A tryptophan in a loop, close in sequence to several acidic residues, was the landmark of this binding site. It belonged to the target, an ABC transporter from Bacillaceae, or possibly a single domain of one.

The target sequence: MKPLHEVFHNWQEKLDQDEWYFGHFFEEITTSMTSEEAFQYIPVVIQELVKLRNGFLIGEMVDFLHAVYEVANTTEIHPVLIQEKENLEGIIRKFWDEYSQQAFSEFKKSLRWK

The starting design, a 92-residue minibinder: MRVRSLASYLGEGITEEIVDEWANGAARVTAMMPPEEFERFLRREAAVLRASPDPEVRALGDILDEAMPEVLARAETRREGRRAAYERIKHQ

Computed backbone of the complex, before any changes:
């Protein structure tokens, strides 16, 4: 399984050549996951998400977090999300874009997370 | 891409609000995928639901079939938003 951080290597060039680059990369990660593996992967996604510094990438990674949660098949709020909530809210505000804001809002709604 | 099954919502009651919530989640997780992949996923989900021996589950399939044009349109709107977001950062 490819390390998640590799998705960002030359990502603009890759995306310019393939509009679906992120989707293909993320699908390769989730295709073989069990629900338990997906839930345990949430901290890995959060670790990368908190490093991002533009609204597009933040939105992509929030949508990936949402996809991992769909594989996990639960609405249980992972402890790392509780721990990092203020940090996540902070990067959403600091690197604000309507795309990433919408992604984060929908993600929170899917878990009934205030 | 794997999405939470609509049938898994049966314990929460079967309403249009539940189908709408599921569809929004599905549209988010598949918006990074080509529209034909998303449509194929939706048609497969509807087919699974309609094949159930449980009439309540079959009714979910009917609700999904009726909602499908709106769900597909929402996903396309999200793809447009995604493209616009990329355009906004390309010039920074």
């Amino acid at each position: 399984m490819k390390p998640l951080h590799e998705v960002f290597h030359n990502w603009q060039e890759k995306l310019d050549q393939d509009e679906w680059y992120f989707g293909h990369f993320f699908e390769e990660i989730t295709t073989s996951m069990t629900s338990e593996e997906a839930f345990q992967y949430i901290p890995v996604v959060i670790q990368e998400l908190v490093k991002l510094r533009n609204g597009f990438l933040i939105g992509e990674m929030v949508d990936f977090l949402h996809a991992v949660y769909e594989v996990a098949n639960t609405t249980e709020i992972h402890p790392v999300l509780i721990q990092e909530k203020e940090n996540l809210e902070g990067i959403i505000r600091k690197f604000w874009d309507e795309y990433s804001q919408q992604a984060f809002s929908e993600f929170k709604k899917s878990l009934r997370w205030k | 891409m794997r999405v939470r099954s609509l049938a898994s919502y049966l314990g929460e009651g079967i309403t249009e609000e539940i189908v709408d919530e599921w569809a929004n989640g599905a549209a988010r997780v598949t918006a990074m995928m080509p529209p034909e992949e998303f449509e194929r996923f939706l048609r497969r989900e509807a087919a699974v639901l309609r094949a159930s021996p449980d009439p309540e589950v079959r009714a979910l399939g009917d609700i999904l079939d009726e909602a499908m044009p709106e769900v597909l349109a929402r996903a396309e709107t999200r793809r447009e938003g995604r493209r616009a977001a990329y355009e906004r950062i390309k010039h920074q």

Every structure and outcome here was computed, so verdicts on binding reflect the quality of a predicted interface, untested by experiment.

At the start, that tryptophan, target Trp20, lay against binder Pro34, Pro35 and Arg79. The binder's opening loop reached target Glu27 and Glu70, its second helix crossed Asp63 and His66, and its fourth helix covered Trp11, Leu15, Phe56 and Tyr99. Each trial mutated the running best, initially this design, and was judged against it.

The first trial put arginine in place of Val3, which grazed target Glu70, and isoleucine in place of Pro34, which rested on target Trp20. The pair was predicted to be neutral and was set aside. Arg3 formed a salt bridge with Glu70 and Ile34 kept the tryptophan contact, so an added charge pair brought no evident advantage.

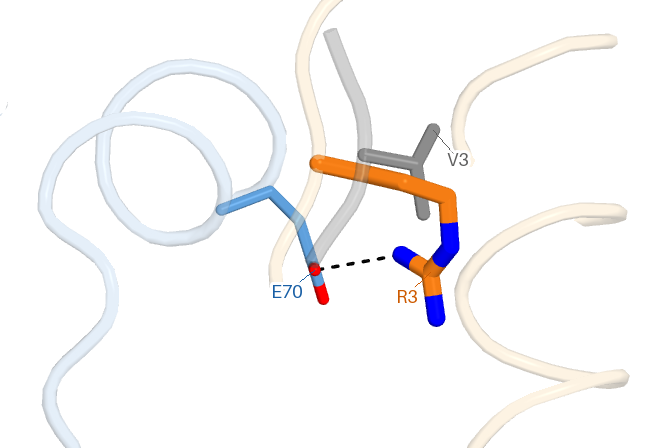
Arginine in place of Val3 near target Glu70, with the old side chain gray, the new one orange and the target blue. Only one of the repeated predictions is pictured each time, with dashes for its possible hydrogen bonds; the text counts only contacts that most of the models share.

Next came isoleucine in place of Glu37, a third-helix residue close to target Glu27. Predicted affinity rose, and this became the running best. Ile37 made no lasting target contact, while binder Arg78 gained a salt bridge to target Glu106. The likely benefit was relief of the repulsion between two negative charges.

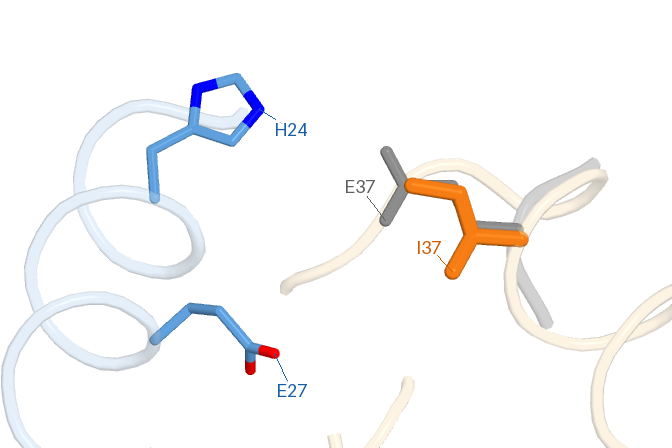
Isoleucine in place of Glu37, with target His24 and Glu27.

The third trial combined alanine in place of Arg28 with isoleucine in place of Pro34, the neighbor of target Trp20. From the second helix, Arg28 had touched target His66 and Ala103 and formed salt bridges with Asp63 and Glu106. Computed binding went down. Ala28 only brushed Asp63 and His66, while Ile34 still met Trp20. Alanine may have been too small, though it was not tested alone.

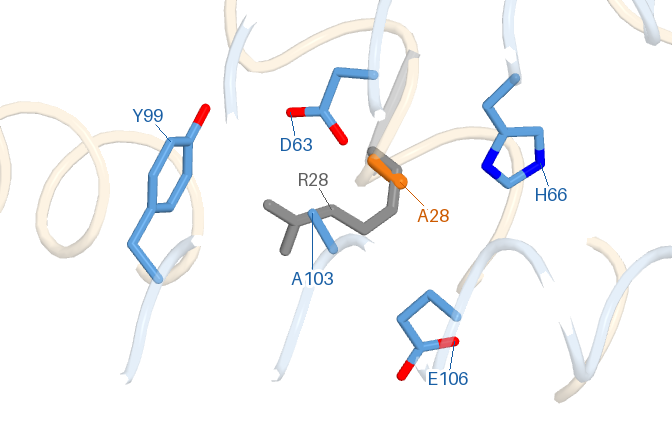
Alanine in place of Arg28, with target Asp63, His66, Ala103 and Glu106.

Trial four placed glutamine in place of Met32, a second-helix residue lying against target Phe26 and Asp63. Predicted affinity held about level, and methionine stayed. Gln32 still touched Phe26 and hydrogen-bonded to the side chain and backbone of target Glu60. Those bonds perhaps just repaid the cost of taking an amide out of water.

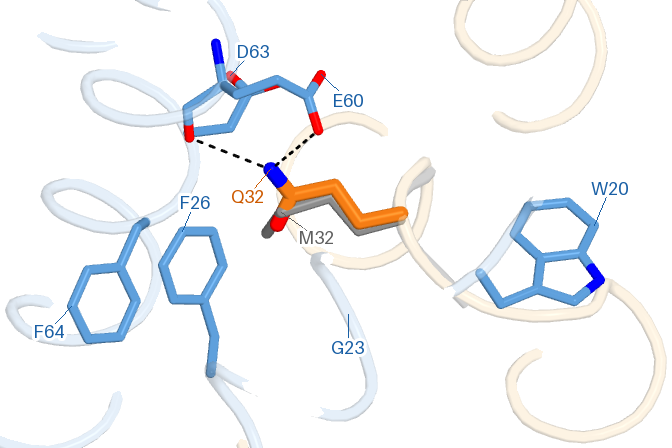
Glutamine in place of Met32, with target Phe26, Glu60 and Asp63.

The fifth trial used tyrosine in place of Pro34, beside target Trp20, and leucine in place of Tyr86. That fourth-helix tyrosine had contacted target Trp11, Gln12, Leu15 and Phe56 and hydrogen-bonded to Asp16. The combination was predicted to be deleterious. The binder shifted, Tyr34 traded Trp20 for a hydrogen bond to target His24, and Leu86 retained only Leu15 and Phe56. Losing the ring and hydroxyl of Tyr86 plausibly hurt, but either mutation could have been responsible.

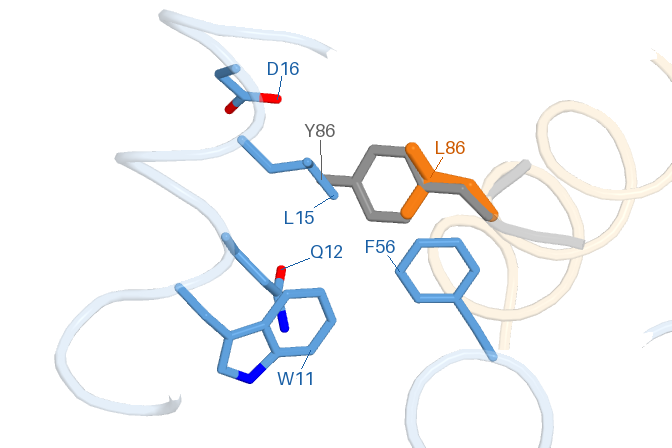
Leucine in place of Tyr86, with target Trp11, Leu15, Asp16 and Phe56.

One position back, trial six put valine in place of Ala85, which sat against target Phe56 and Tyr99. Predicted affinity fell sharply. Val85 kept both neighbors and added target Glu98, but binder Ile89 came off target Trp11. A branched side chain probably crowded a spot where the helix needed to lie close.

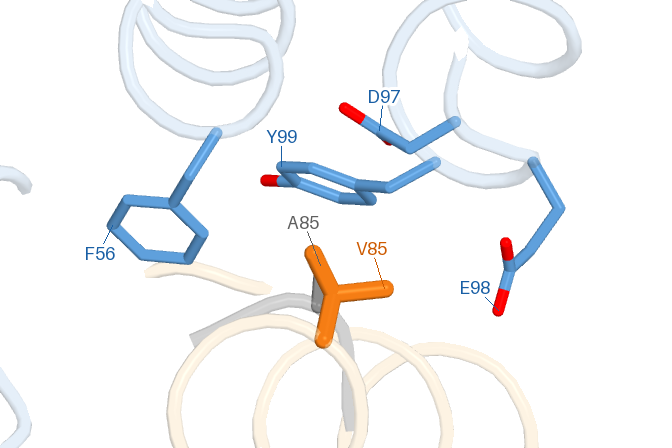
Valine in place of Ala85, with target Phe56, Glu98 and Tyr99.

Trial seven had tyrosine in place of Arg28, the partner of target Asp63 and Glu106, and alanine in place of Arg88, the partner of target Asp97. Computed binding hardly moved, and neither was kept. Tyr28 lay along target Gln102, Ala103 and Glu106, Ala88 made no stable contact, and binder Arg78 switched from Glu106 to Asp63. The salt bridges of both replaced arginines appeared dispensable in this combination.

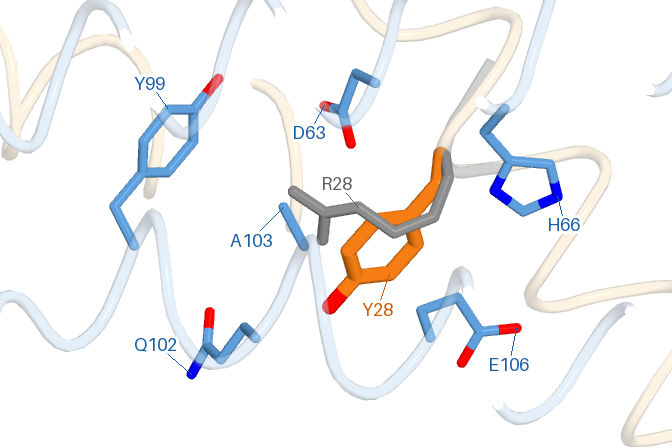
Tyrosine in place of Arg28, with target Asp63, Gln102, Ala103 and Glu106.

The eighth trial tested serine in place of Arg82, which reached from the fourth helix across target Tyr99 to form a salt bridge with Glu60. The mutation was predicted to be deleterious. Ser82 hydrogen-bonded to Glu60 and still touched Tyr99, and binder Arg78 moved in to pair with target Glu60 and Asp63. That rearrangement apparently could not replace a long, charged side chain at position 82.

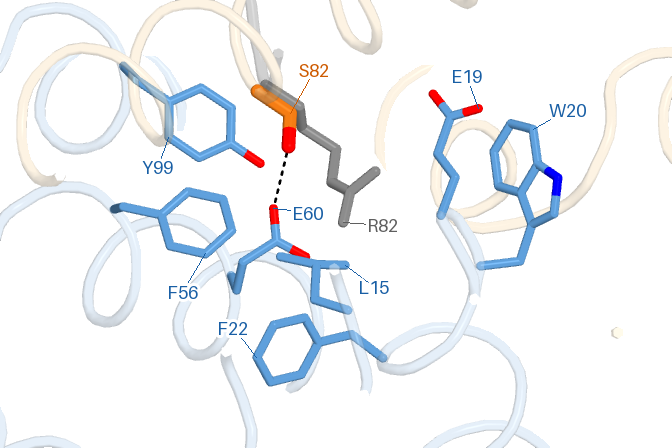
Serine in place of Arg82, with target Phe56, Glu60 and Tyr99.

Trial nine introduced isoleucine in place of Val3, at the fringe of target Glu70. This was predicted to be neutral, so valine remained. Ile3 was just as loosely engaged, which may explain why an extra carbon mattered so little.

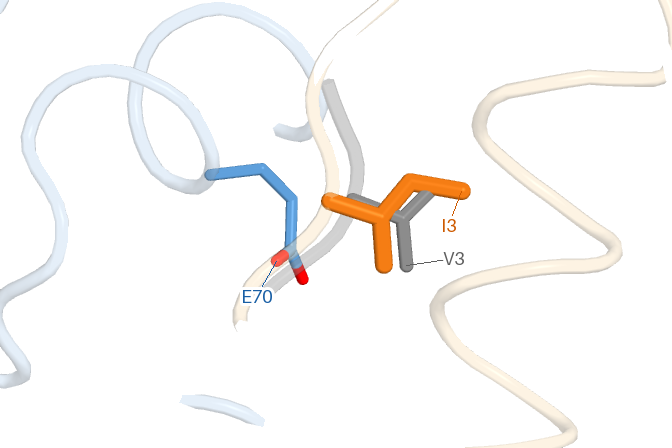
Isoleucine in place of Val3, with target Glu70.

The tenth trial paired leucine in place of Arg2 with serine in place of Pro34. Arg2 had touched target Val71 and hydrogen-bonded to the backbone of target Met33, while Pro34 leaned on target Trp20. Predicted affinity fell. Ser34 stayed on the tryptophan, but Leu2 moved to target Thr30 and Ala67, and binder Met1 lost its backbone hydrogen bond to target Glu27. The opening loop may have lost its anchoring, although the serine could also have contributed.

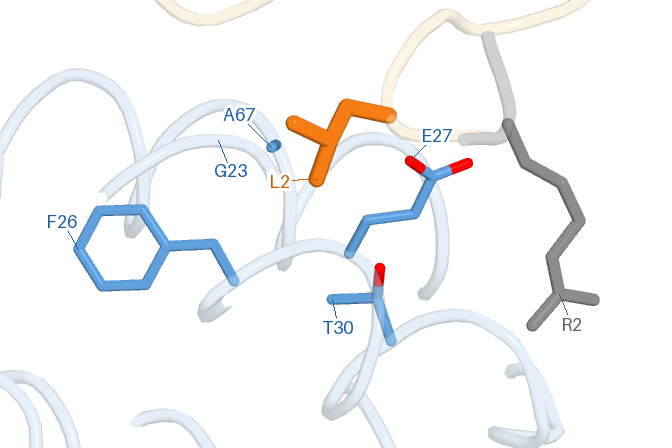
Leucine in place of Arg2, with target Glu27, Thr30 and Ala67 and the old binder overlaid on the new pose.

Trial eleven put methionine in place of Arg28, which spanned target Asp63, His66, Ala103 and Glu106. There was little change in computed binding, and the running best stood. Like tyrosine, Met28 settled against target Gln102, Ala103 and Glu106. As a lone mutation, it gave cleaner evidence that this position did not need a positive charge.

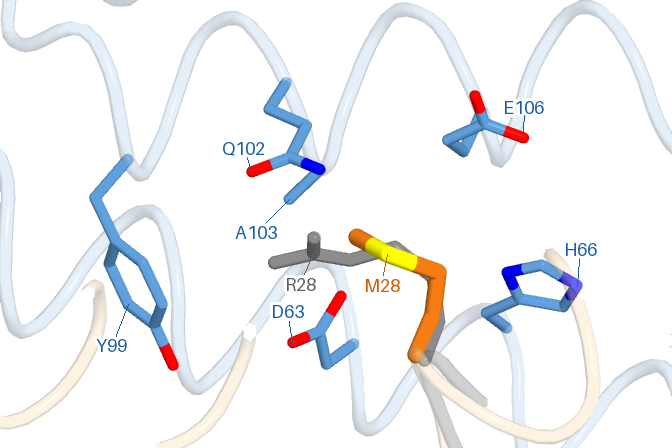
Methionine in place of Arg28, with target Asp63, Gln102, Ala103 and Glu106.

In trial twelve, histidine in place of Arg4 accompanied phenylalanine in place of Arg82. The backbone of Arg4 had hydrogen-bonded to target Glu70, and Arg82 had engaged target Glu60 and Tyr99. Computed binding went down steeply. His4 touched target Asn73 and bonded to Glu70, though no longer through its backbone. Phe82 contacted target Leu15, Phe56, Glu60 and Tyr99 but offered no salt bridge. Covering an acid without a countercharge may have been costly, but the two mutations' effects could not be separated.

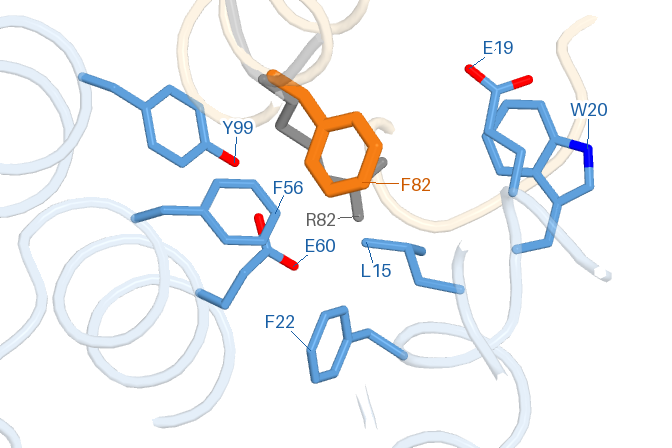
Phenylalanine in place of Arg82, with target Leu15, Phe56, Glu60 and Tyr99.

Trial thirteen joined isoleucine in place of Val3, which skimmed target Glu70, with threonine in place of Arg28, which bridged target Asp63 and Glu106. The pair was predicted to be beneficial, and both were carried forward. Thr28 fitted against target Asp63 and His66. Along the same helix, binder Asp20 gained a salt bridge to target Lys109, and binder Asn24 a hydrogen bond to Glu106. Since Ile3 alone had been neutral, threonine was the likely cause, perhaps by preserving local packing while letting its helix settle differently.

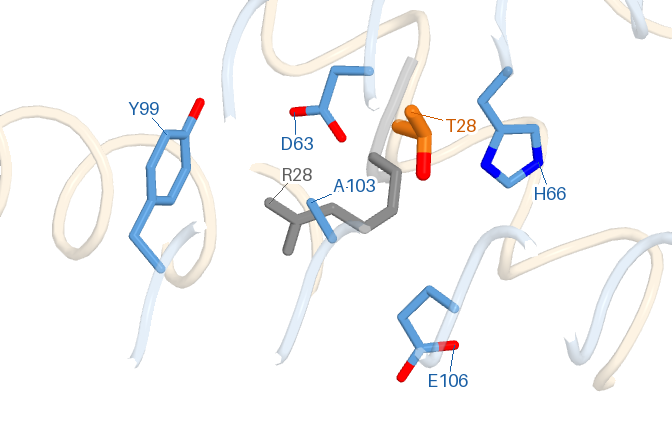
Threonine in place of Arg28, with target Asp63, His66 and Glu106.

The fourteenth trial put valine in place of Ile3, at the edge of target Glu70, and proline in place of Arg4, which touched target Asn73 and bonded through its backbone to Glu70. Predicted affinity fell. Val3 had no persistent contact, Pro4 merely rested on Glu70, and the links made by binder Asp20 and Asn24 disappeared. Given the earlier indifference at position 3, proline was the likelier cause, as it has no backbone amide hydrogen to donate.

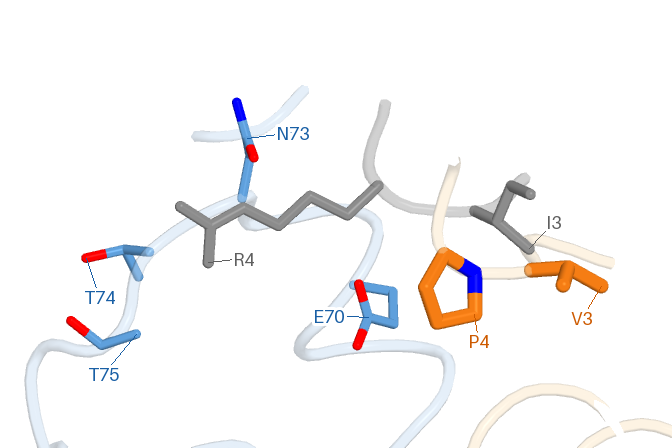
Proline in place of Arg4 and valine in place of Ile3, with target Glu70 and Asn73.

Trial fifteen tried glutamine in place of Ala31 and alanine in place of Met33, two binder residues in only glancing contact with target Trp20. Together they were predicted to be strongly deleterious. Gln31 met target Asp63 and formed a backbone-to-backbone hydrogen bond with target Gly23, while Ala33 remained peripheral. Binder Met32 lost its contact with target Ala67, but the contacts did not explain so large a drop.

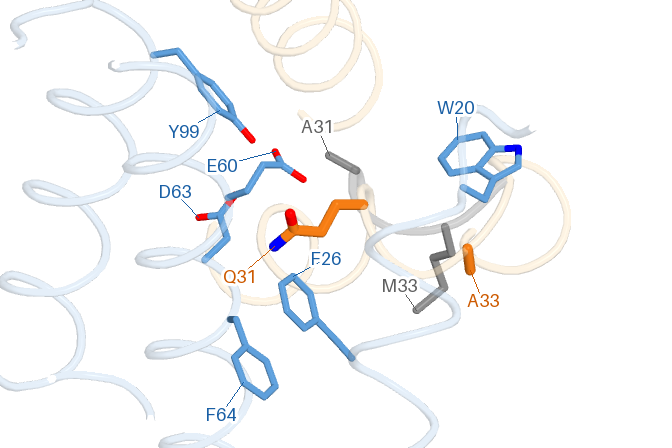
Glutamine in place of Ala31 and alanine in place of Met33, with target Trp20 and Asp63 and the old binder overlaid on the new pose.

Trial sixteen used glutamine in place of Asn24, the hydrogen-bond partner of target Glu106. Computed binding went down. Gln24 still bonded to Glu106 and lay against it, but binder Glu12 and Asp20 lost their salt bridges to target Arg112 and Lys109, respectively. The longer side chain may have held this part of the binder away.

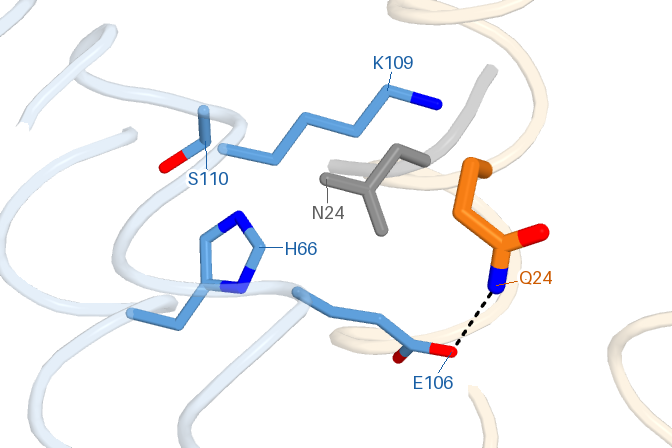
Glutamine in place of Asn24, with target Glu106 and Lys109.

In the first helix, trial seventeen put glycine in place of Ser8, which scarcely reached target Asn73. Predicted affinity was essentially unchanged, and serine was retained. Gly8 made no regular contact, consistent with a position that contributed little to the interface.

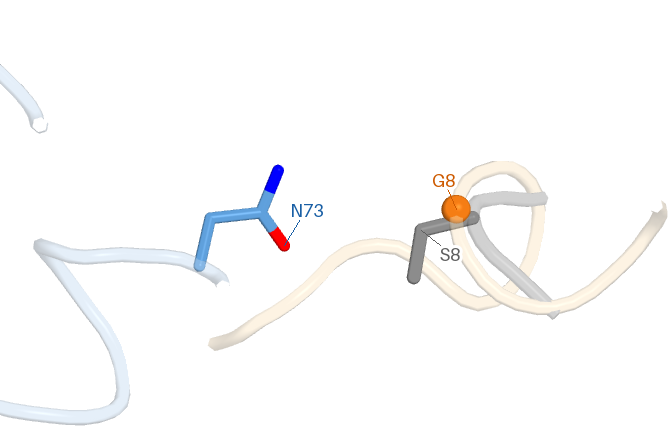
Glycine in place of Ser8, with target Asn73.

Trial eighteen tested alanine in place of Phe38, a third-helix residue with no sustained target contact. Computed binding went up, making this the running best. Ala38 did not engage the target either, though binder Arg4 gained packing against target Glu70. The contacts offered no clear explanation, and an indirect effect on the binder's own fold was only a possibility.

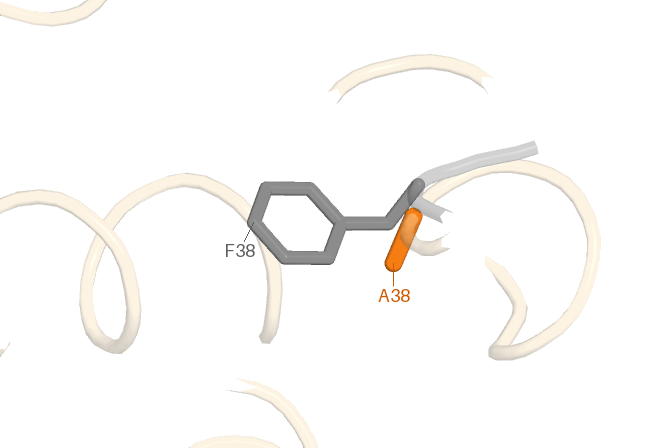
Alanine in place of Phe38, with no target residue near enough to draw.

Trial nineteen put leucine in place of Arg4, which by then lay against target Glu70 and Asn73 and hydrogen-bonded to both. The mutation was predicted to be deleterious. Leu4 only grazed Asn73, the backbone bond to Glu70 was gone, and binder Asn24 lost its bond to the backbone of target Glu106. Arginine's reach and polarity probably helped seat the loop on this polar surface.

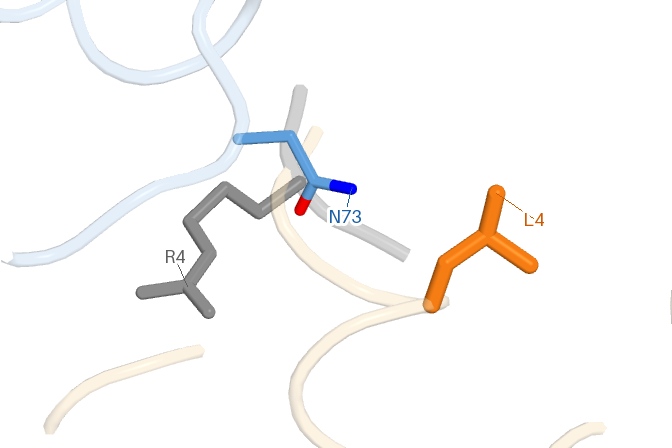
Leucine in place of Arg4, with target Asn73 and the old binder overlaid on the new pose.

The best design overall came from trial eighteen. It carried isoleucine in place of Val3, threonine in place of Arg28, isoleucine in place of Glu37 and alanine in place of Phe38. Its interface was modelled with confidence, and its predicted binding ranked far above that of the start.

Its sequence: MRIRSLASYLGEGITEEIVDEWANGAATVTAMMPPEIAERFLRREAAVLRASPDPEVRALGDILDEAMPEVLARAETRREGRRAAYERIKHQ

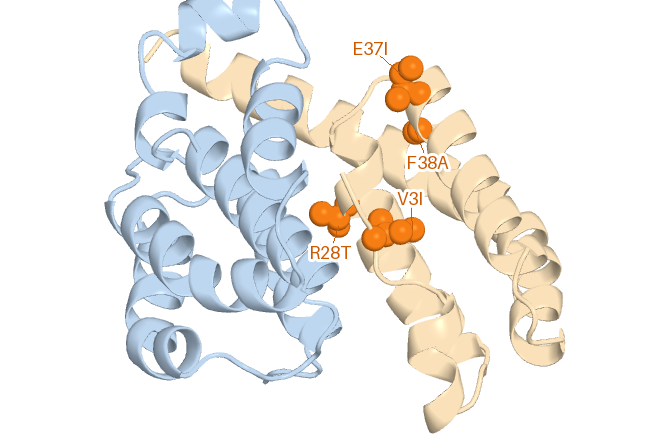
The final complex, with the target pale blue, the binder pale orange and the side chains that differ from the start as orange spheres.

What did this target want from a binder? The predictions favored a fourth helix lying close against the target's hydrophobic patch, with a small alanine at position 85 facing target Phe56 and Tyr99, and arginine at 82 paired with target Glu60. On less direct evidence, they favored tyrosine at 86, spanning target Trp11, Leu15 and Asp16. In the opening loop they preferred arginine at 4, with its backbone bonded to target Glu70, and possibly arginine at 2. Target Trp20 remained covered by binder Pro34 and Arg79.

Along the second helix, the predictions favored compact polar side chains: threonine at 28 against target Asp63 and His66, and asparagine at 24 beside target Glu106. Away from direct contact, they preferred an uncharged residue at 37 and alanine over phenylalanine at 38. They argued against an acid near target Glu27, extra bulk at 85, extra length at 24, and the paired changes at 31 and 33. New contacts alone were a poor guide, since several variants gained them while predicted affinity fell.